# Shaping a nanobody against the regulator ImmR

An arginine at the end of a helix, long and positively charged, marks the site studied here on ImmR, a bacterial helix-turn-helix transcriptional regulator. The binder is a 117-residue nanobody. All structures and outcomes described here are computed predictions, and none is an experimental measurement.

Target sequence: MDIGKRIRKLREKRGIEQLELAKALHIPQSKMNKIESGYQKRIEPDLLVELSKVLNVTVDYLVGSSNEANISKVEDINYFKNKIAEEFPDIDLMFKDMESLNAEDMKEIYEYIKFKKSQKK

Starting nanobody: EVQLVESGGGLVQTGGSLRLSCTASGSISDAALVGWYRQVPGTQYELVAGIIVGGKTIYEDSVKGRFTISRDNAKNTLYLQMNSLKPEDTGMYYCAGNFDGSSSRSWGQGTQVTVSS

In silico complex, binder last:
């Protein structure tokens, strides 16, 4: 699998320019271009970790060991749990009873609570 | 379409400081990139300072150590603290970012920073 093409597609999907990503990684744009084009086939392990953080995907996804780019799935669950706690402090959710819920379920719960609160004050 | 509103620009002497603020209708903490841009000759904007999702900051080399980008997630506000200002920092500064999973960048109207000698 071409790791450089994965990096380029992710960056473009997020609307980040190549120079902006290079600056976030503290590397020259020319090195970033060599990585994305596949000219440089080896990526230092600590640079790969930083890429996963900046692009918000797993290292396994970047290297092609997983089709699941899902740091954001796990973070989406916690993100919506935190939004519910912050925006609706009077709602007590038993999160241990919700451990089987995925990120989409938690988003639906958040949107439902938001809708009902806007409807009823 | 996220709306961005900048403030805090003005006239300041060399060595002075300004603090720019930007409020957004979209979530600053969830933006793929949000930051301050300055127009360069031609048609391009350059990123002066930015925050990528996950919190990592970016600085243009000439401002590093003098400018500090930060955000207040509770107020959904982005800041640029500009210290040790130089005449070369003069320009129109724009708040901009990539929100809601869009590959298209949203832009504010700009705020003028003028540094006199």
């Amino acid at each position: 699998m071409d790791i450089g093409k994965r990096i380029r597609k992710l960056r473009e999907k997020r609307g980040i320019e190549q120079l902006e990503l290079a600056k976030a990684l503290h590397i020259p744009q020319s090195k970033m271009n060599k990585i994305e084009s596949g000219y440089q086939k080896r990526i230092e392990p600590d640079l790969l970790v930083e890429l996963s953080k900046v692009l918000n995907v797993t290292v396994d996804y970047l290297v092609g060991s997983s089709n699941e780019a899902n740091i954001s799935k796990v973070e989406d669950i916690n993100y919506f749990k935190n939004k519910i706690a912050e925006e609706f402090p009077d709602i007590d959710l038993m999160f241990k009873d919700m451990e089987s819920l995925n990120a989409e379920d938690m988003k639906e719960i958040y949107e439902y609570i938001k809708f009902k609160k806007s409807q009823k004050k | 379409e996220v709306q961005l509103v900048e403030s805090g620009g003005g006239l300041v002497q060399t060595g002075g400081s300004l603090r720019l603020s930007c409020t957004a209708s979209g979530s600053i903490s969830d933006a793929a990139l949000v930051g301050w841009y300055r127009q360069v000759p031609g048609t391009q904007y350059e990123l002066v300072a930015g925050i990528i999702v996950g919190g990592k900051t970016i600085y243009e080399d000439s401002v590093k150590g003098r400018f500090t980008i930060s955000r207040d997630n509770a107020k959904n506000t982005l800041y640029l603290q500009m210290n040790s200002l130089k005449p070369e920092d003069t320009g129109m500064y724009y708040c901009a970012g990539n929100f809601d999973g869009s590959s298209s960048r949203s832009w504010g109207q700009g705020t003028q920073v003028t540094v006199s000698s």

Numbering runs sequentially along each chain and follows no antibody scheme.

The arginine is target Arg14, and the binder's Ala32 in CDR1 rests against it. Binder Leu33 and the framework residues Tyr37 and Leu47 gather around target Glu20. CDR2 meets target Lys23, Ala24, Glu50 and Val54, while CDR3 reaches the target loop holding Gly15 and Glu17.

Each trial mutates the binder and compares it with the reference, the best design up to that point.

## 1. p.Ala32Tyr

The predicted effect of p.Ala32Tyr is positive. Like the alanine, the tyrosine touches target Arg14, but its ring probably offers the long side chain a broader surface to lie against. Binder Val53 also gains contact with target Asn56, and binder Asn98 gains a hydrogen bond to the backbone of target Gly15. This design becomes the reference.

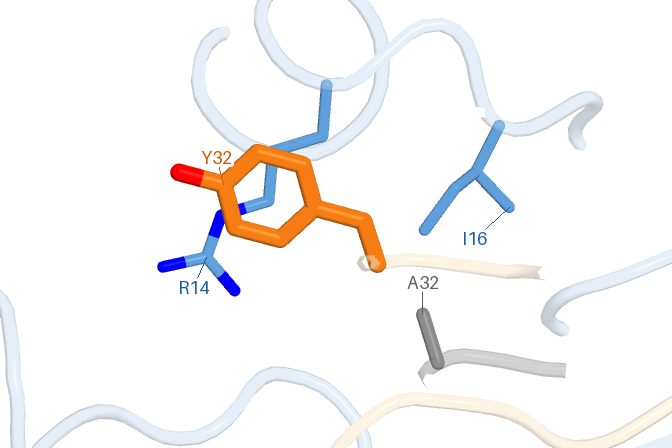
The p.Ala32Tyr site, with the old side chain in gray, the new one in orange, and target Arg14 and Ile16 in blue. Each close-up shows one of several predicted models, with close polar atoms joined by dashes; the discussion ignores those that don't recur across predictions.

## 2. p.Tyr32Ile + p.Ile58Thr

With p.Tyr32Ile + p.Ile58Thr, predicted affinity decreases sharply, and no reliable binding arrangement emerges. The pair removes the ring beside target Arg14 and puts a smaller, polar residue where CDR2 meets target Lys23 and Ala24. Either change could be responsible.

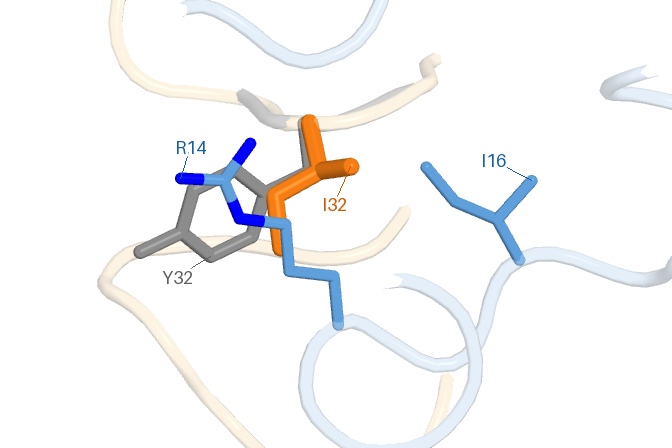
The p.Tyr32Ile mutation laid onto the reference pose, with target Arg14 and Ile16.

## 3. p.Tyr32Lys

The p.Tyr32Lys variant comes out far behind in the prediction. Lysine still touches target Arg14, but it brings one positive charge close to another. Repulsion plausibly adds to the cost of losing the ring.

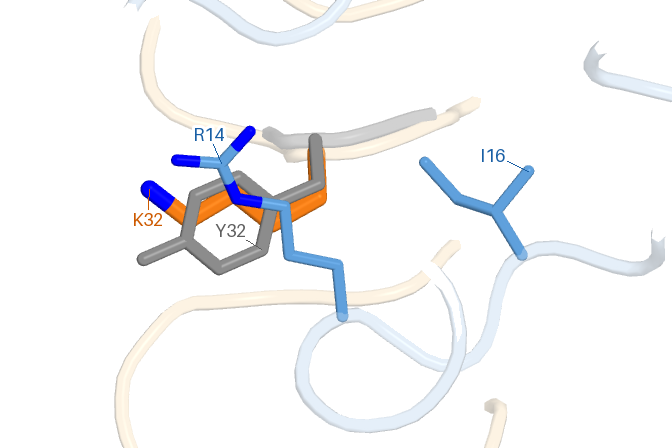
The p.Tyr32Lys mutation beside target Arg14 and Ile16.

## 4. p.Tyr32Thr

For p.Tyr32Thr, the predicted effect is strongly negative, and the binder cannot be placed with confidence. Threonine retains a hydroxyl, but on a short, branched side chain that probably cannot cover target Arg14 as tyrosine does.

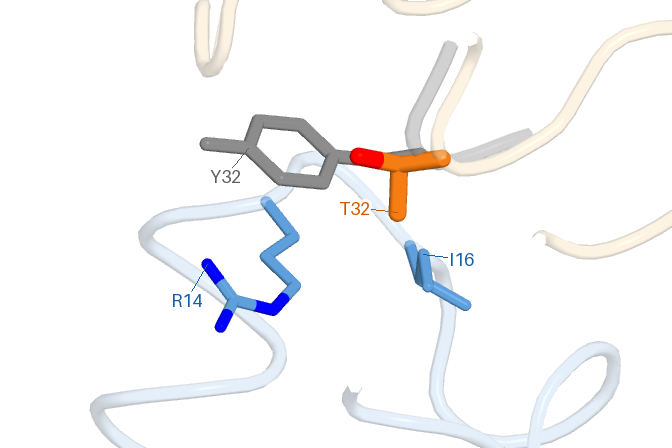
The p.Tyr32Thr mutation with target Arg14 and Ile16.

## 5. p.Ser103Gly + p.Arg105Lys

Predicted affinity decreases greatly with p.Ser103Gly + p.Arg105Lys, both in CDR3. Binder residue 103 only grazes the target before and after. Lys105 keeps the arginine's hydrogen bond to the target Gly15 backbone but loses its salt bridges to target Glu17 and Glu20. Binder Asn98 also loses its bond to Gly15, and binder Leu33 leaves Glu20.

Arginine's forked guanidinium group can span two carboxylates more readily than lysine's single amine. That is a likely explanation, although the glycine may contribute.

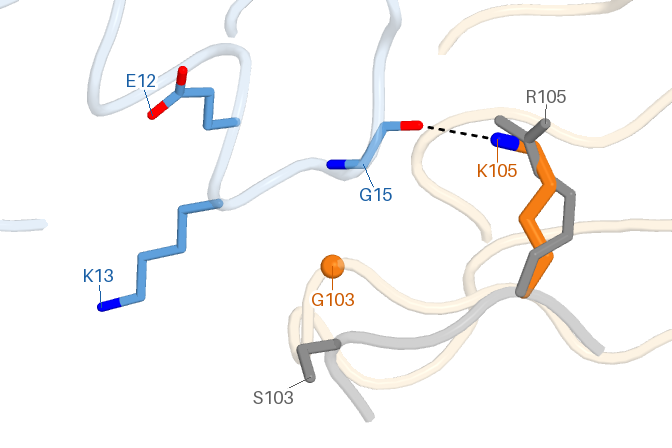
The p.Ser103Gly + p.Arg105Lys pair near target Glu12, Lys13 and Gly15, with the old binder laid onto the new pose.

## 6. p.Asp30Ser + p.Tyr32Leu

The pair p.Asp30Ser + p.Tyr32Leu falls well behind in the prediction and yields no dependable pose. Binder Asp30 in CDR1 has no lasting target contact, so suspicion falls on replacing the ring at target Arg14 with leucine. The two effects are not separated, however.

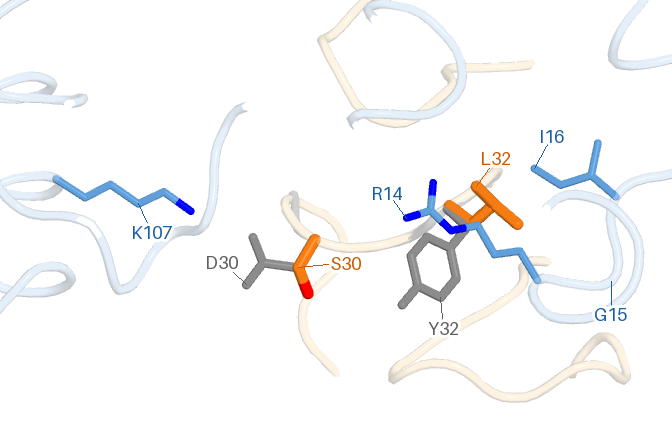
The p.Asp30Ser + p.Tyr32Leu pair laid onto the reference pose, with target Arg14, Gly15 and Ile16.

## 7. p.Tyr32Glu

The mutation p.Tyr32Glu has a negative predicted effect. Glutamate stays against target Arg14 and forms a salt bridge with it, and the loss is milder than with lysine. Complementary charge seems to recover part of what the ring provides, but an added salt bridge does not guarantee a better design.

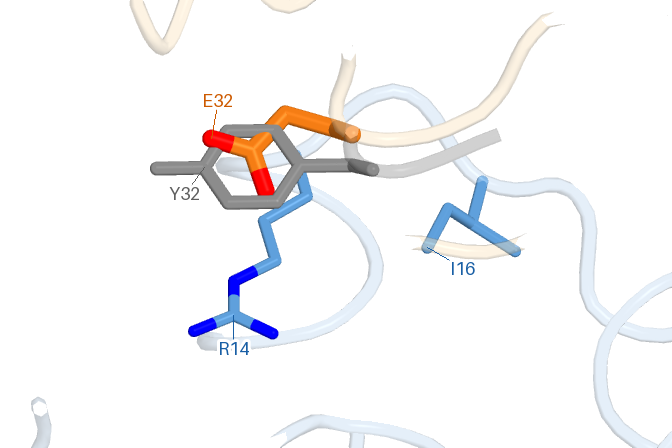
The p.Tyr32Glu mutation next to target Arg14 and Ile16.

## 8. p.Asp30Gln + p.Gly54Asp

Predicted affinity increases with p.Asp30Gln + p.Gly54Asp. Binder residue 30 still makes no persistent contact. In CDR2, the glycine only brushes target Lys53, whereas the aspartate rests against it, despite lying near the like charge of target Glu50. Binder Ser103 also settles against target Lys13.

The fuller contact with Lys53 may outweigh the repulsion, but neither mutation can be credited alone. Both enter the reference.

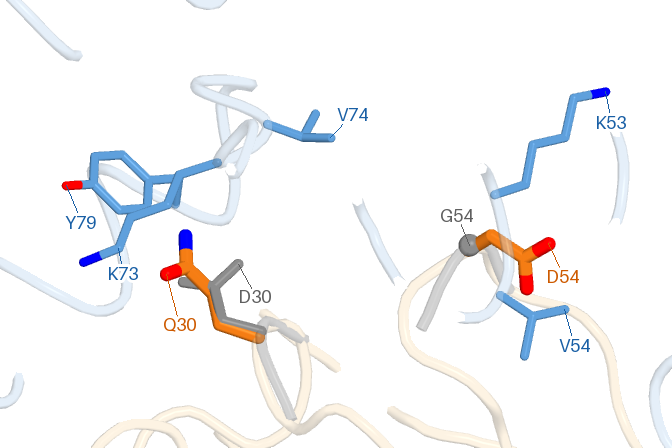
The p.Asp30Gln + p.Gly54Asp pair with target Lys53 and Val54, the old binder laid onto the new pose.

## 9. p.Asp54Met

A strongly negative effect is predicted for p.Asp54Met. Methionine keeps the contact with target Lys53 and removes the like charge near target Glu50, yet the pose shifts. Binder Lys56 picks up target His26 and the Ala24 backbone, while binder Ser103 loses target Lys13. A short acidic residue may suit the neighborhood of Lys53 better than a long hydrophobic one.

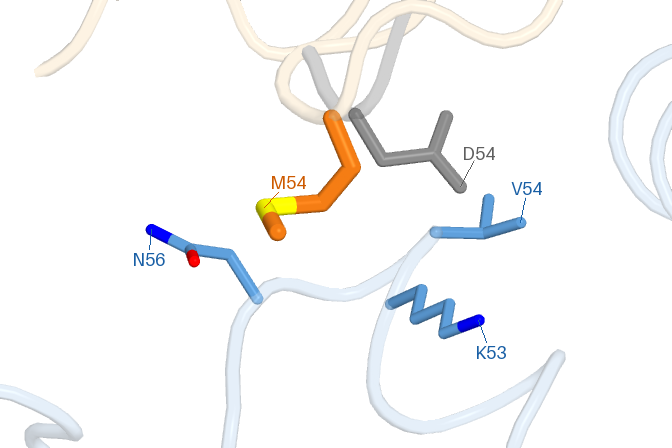
The p.Asp54Met mutation with target Lys53, Val54 and Asn56.

## 10. p.Asp54Leu + p.Asn98His

Combining p.Asp54Leu + p.Asn98His greatly decreases predicted affinity and leaves the pose uncertain. Leucine puts another hydrophobic group beside target Lys53. In CDR3, histidine replaces a compact amide that hydrogen-bonds to the backbone of target Arg14 and Gly15, a geometry its ring may not reproduce. The blame cannot be divided.

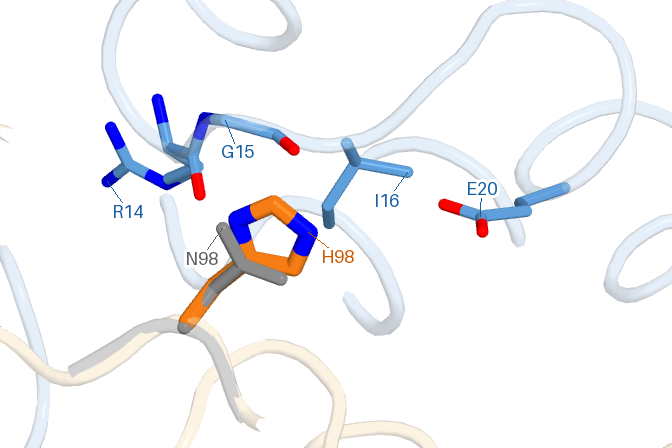
The p.Asn98His mutation laid onto the reference pose, with target Arg14, Gly15, Ile16 and Glu20.

## 11. p.Tyr32Gln

In the prediction, p.Tyr32Gln comes out far behind. Glutamine touches target Arg14 and Ile16 and hydrogen-bonds to the backbone of target Val54, while the pose shifts and binder Lys56 also reaches Val54. These extra contacts do not explain the loss, though the missing ring may.

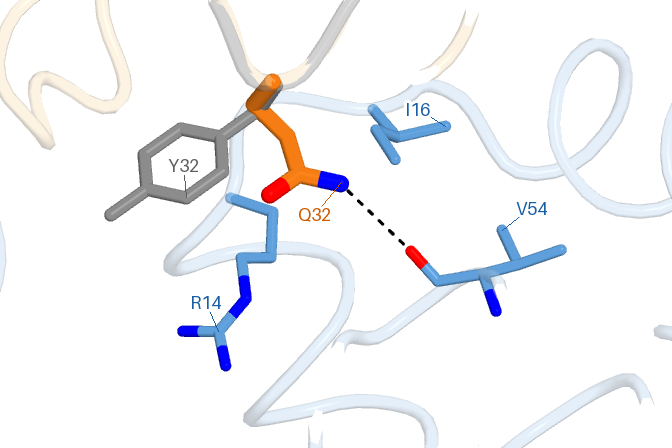
The p.Tyr32Gln mutation with target Arg14, Ile16 and Val54, the old binder laid onto the new pose.

## 12. p.Gln30Glu + p.Tyr32Gln

The predicted effect of p.Gln30Glu + p.Tyr32Gln is heavily negative, with no trustworthy placement of the binder. Glutamine in place of the ring at target Arg14 is already costly by itself. Adding a negative charge at binder position 30, which has no stable contact in the reference, does not rescue it.

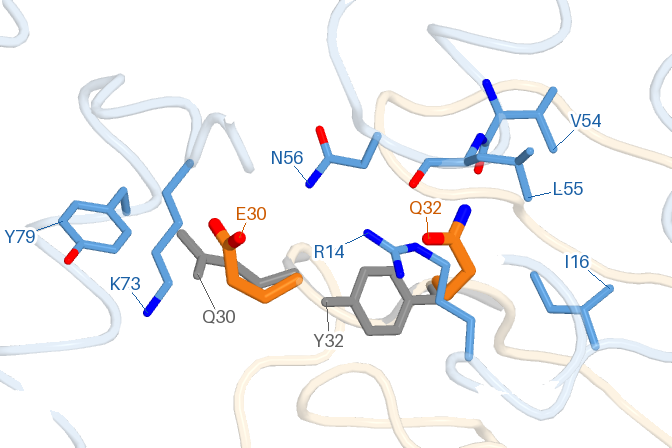
The p.Gln30Glu + p.Tyr32Gln pair laid onto the reference pose, with target Arg14, Ile16, Val54 and Asn56.

## 13. p.Ile52Thr

With p.Ile52Thr, the design comes out ahead in the prediction. This CDR2 isoleucine touches target Ala24 and Val54, and the threonine keeps only Val54. Elsewhere, binder Tyr32 reaches target Asn56, binder Leu33 reaches target Ile16, and binder Lys56 lies against target Glu50. The smaller side chain may let its neighbors sit closer. Thr52 joins the reference.

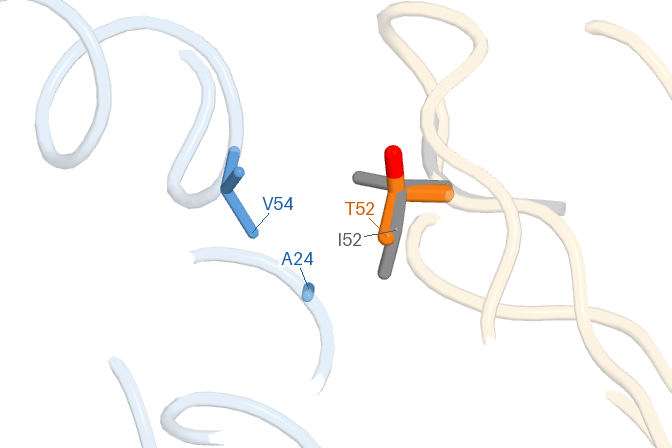
The p.Ile52Thr mutation facing target Ala24 and Val54.

## 14. p.Tyr32Ile + p.Thr57Lys

Predicted affinity decreases for p.Tyr32Ile + p.Thr57Lys. Ile32 keeps target Arg14 but trades target Asn56 for Ile16. Binder Leu33 loses Ile16, and binder Asn98 no longer rests on target Gly15. Position 57 in CDR2 holds no regular contact with either side chain, so the isoleucine is the likelier cause, though it is not isolated.

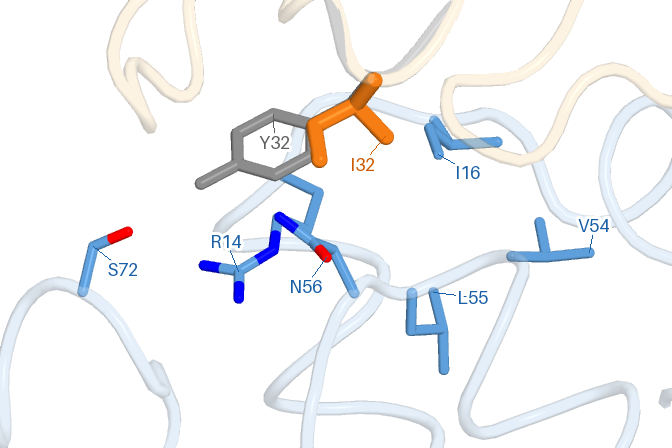
The p.Tyr32Ile mutation with target Arg14, Ile16 and Asn56.

## 15. p.Tyr32Asp

The prediction puts p.Tyr32Asp far behind, without a credible pose. Aspartate has the charge to complement target Arg14, but it is shorter than glutamate and has no ring. It probably cannot replace a tyrosine that now spans target Arg14 and Asn56.

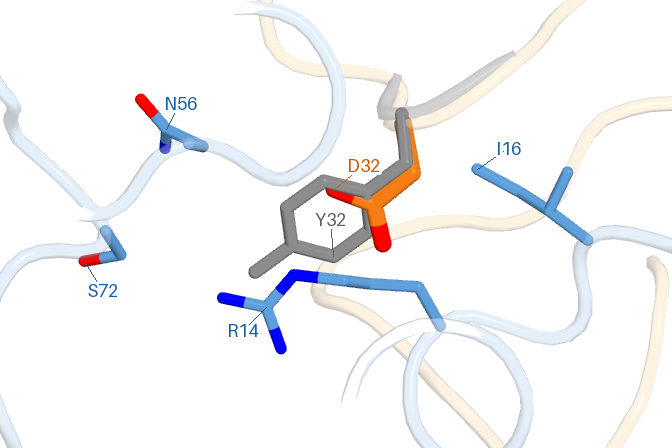
The p.Tyr32Asp mutation laid onto the reference pose, with target Arg14, Ile16 and Asn56.

## 16. p.Arg105Asn

After p.Arg105Asn, predicted affinity decreases steeply. The short, neutral asparagine keeps none of the arginine's bonds to target Gly15, Glu17 and Glu20. The pose shifts, binder Leu33 and Tyr37 lose Glu20, and binder Asn98 loses its hydrogen bond to Gly15. This single mutation suggests that Arg105 steadies the contacts around it as well as making its own.

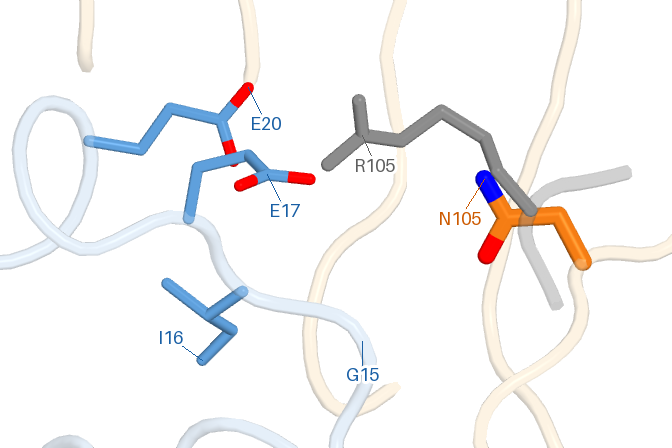
The p.Arg105Asn mutation with target Gly15, Ile16, Glu17 and Glu20.

## 17. p.Leu33Ala

The predicted effect of p.Leu33Ala is strongly negative. The CDR1 leucine lies against target Ile16 and Glu20, whereas the alanine turns up beside target Met94 and Phe95 in a different pose altogether. Leucine's nonpolar bulk appears to help hold the binder at the original site.

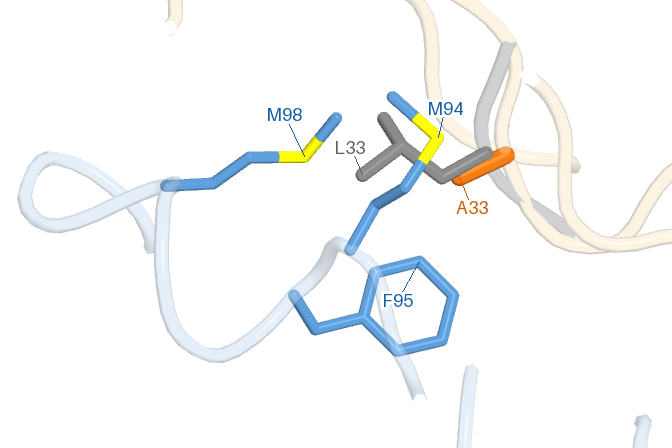
The p.Leu33Ala mutation with target Met94, Phe95 and Met98, the old binder laid onto the new pose.

## 18. p.Ser102Phe + p.Arg105His

The CDR3 pair p.Ser102Phe + p.Arg105His ends up far behind in the prediction. Binder Ser102 skims target Lys13, and the phenylalanine finds no lasting partner. His105 touches target Gly15 and keeps the backbone hydrogen bond, but both salt bridges disappear. Binder Asn98 loses Gly15, and binder Ser103 loses Lys13. The result fits a need for arginine's reach and charge, although the phenylalanine may share the cost.

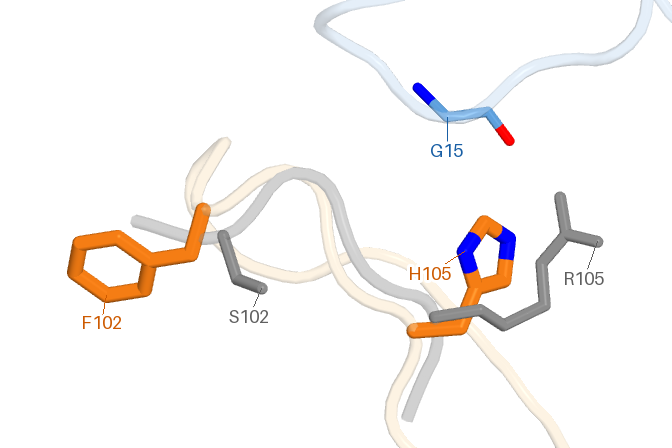
The p.Ser102Phe + p.Arg105His pair with target Gly15, the old binder laid onto the new pose.

## The resulting design

The best design is the reference from trial 13, carrying p.Asp30Gln + p.Ala32Tyr + p.Ile52Thr + p.Gly54Asp. It comes out far ahead of the starting nanobody in the prediction, and its interface is modelled with confidence.

Final nanobody: EVQLVESGGGLVQTGGSLRLSCTASGSISQAYLVGWYRQVPGTQYELVAGITVDGKTIYEDSVKGRFTISRDNAKNTLYLQMNSLKPEDTGMYYCAGNFDGSSSRSWGQGTQVTVSS

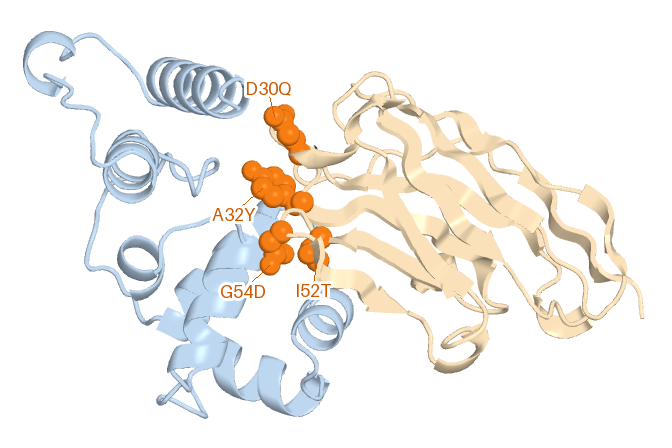
The whole final complex, with the target in pale blue, the binder in pale orange and the side chains that differ from the start as orange spheres.

## What ImmR asks of a binder

At target Arg14 and Asn56, the predictions favor tyrosine at binder position 32. Every alternative tried, whether small, aliphatic, polar or charged, does less well, although no other aromatic residue is tested. Next to it, binder Leu33 supplies hydrophobic bulk against target Ile16 and Glu20.

For target Glu17 and Glu20, they favor arginine at binder position 105, which bridges both acids and bonds to the Gly15 backbone. Binder Tyr37 adds a hydrogen bond to Glu20, and Asn98 bonds to the target backbone at Arg14 and Gly15.

In CDR2, they favor a compact threonine at position 52 against target Val54, and aspartate over methionine at position 54 beside target Lys53. Binder Lys56 pairs with target Glu50 and Ile58 covers target Lys23 and Ala24, though neither is varied alone.

The predictions argue against losing the ring at binder position 32, trimming Leu33, replacing Arg105, or putting a large hydrophobic side chain at binder position 54.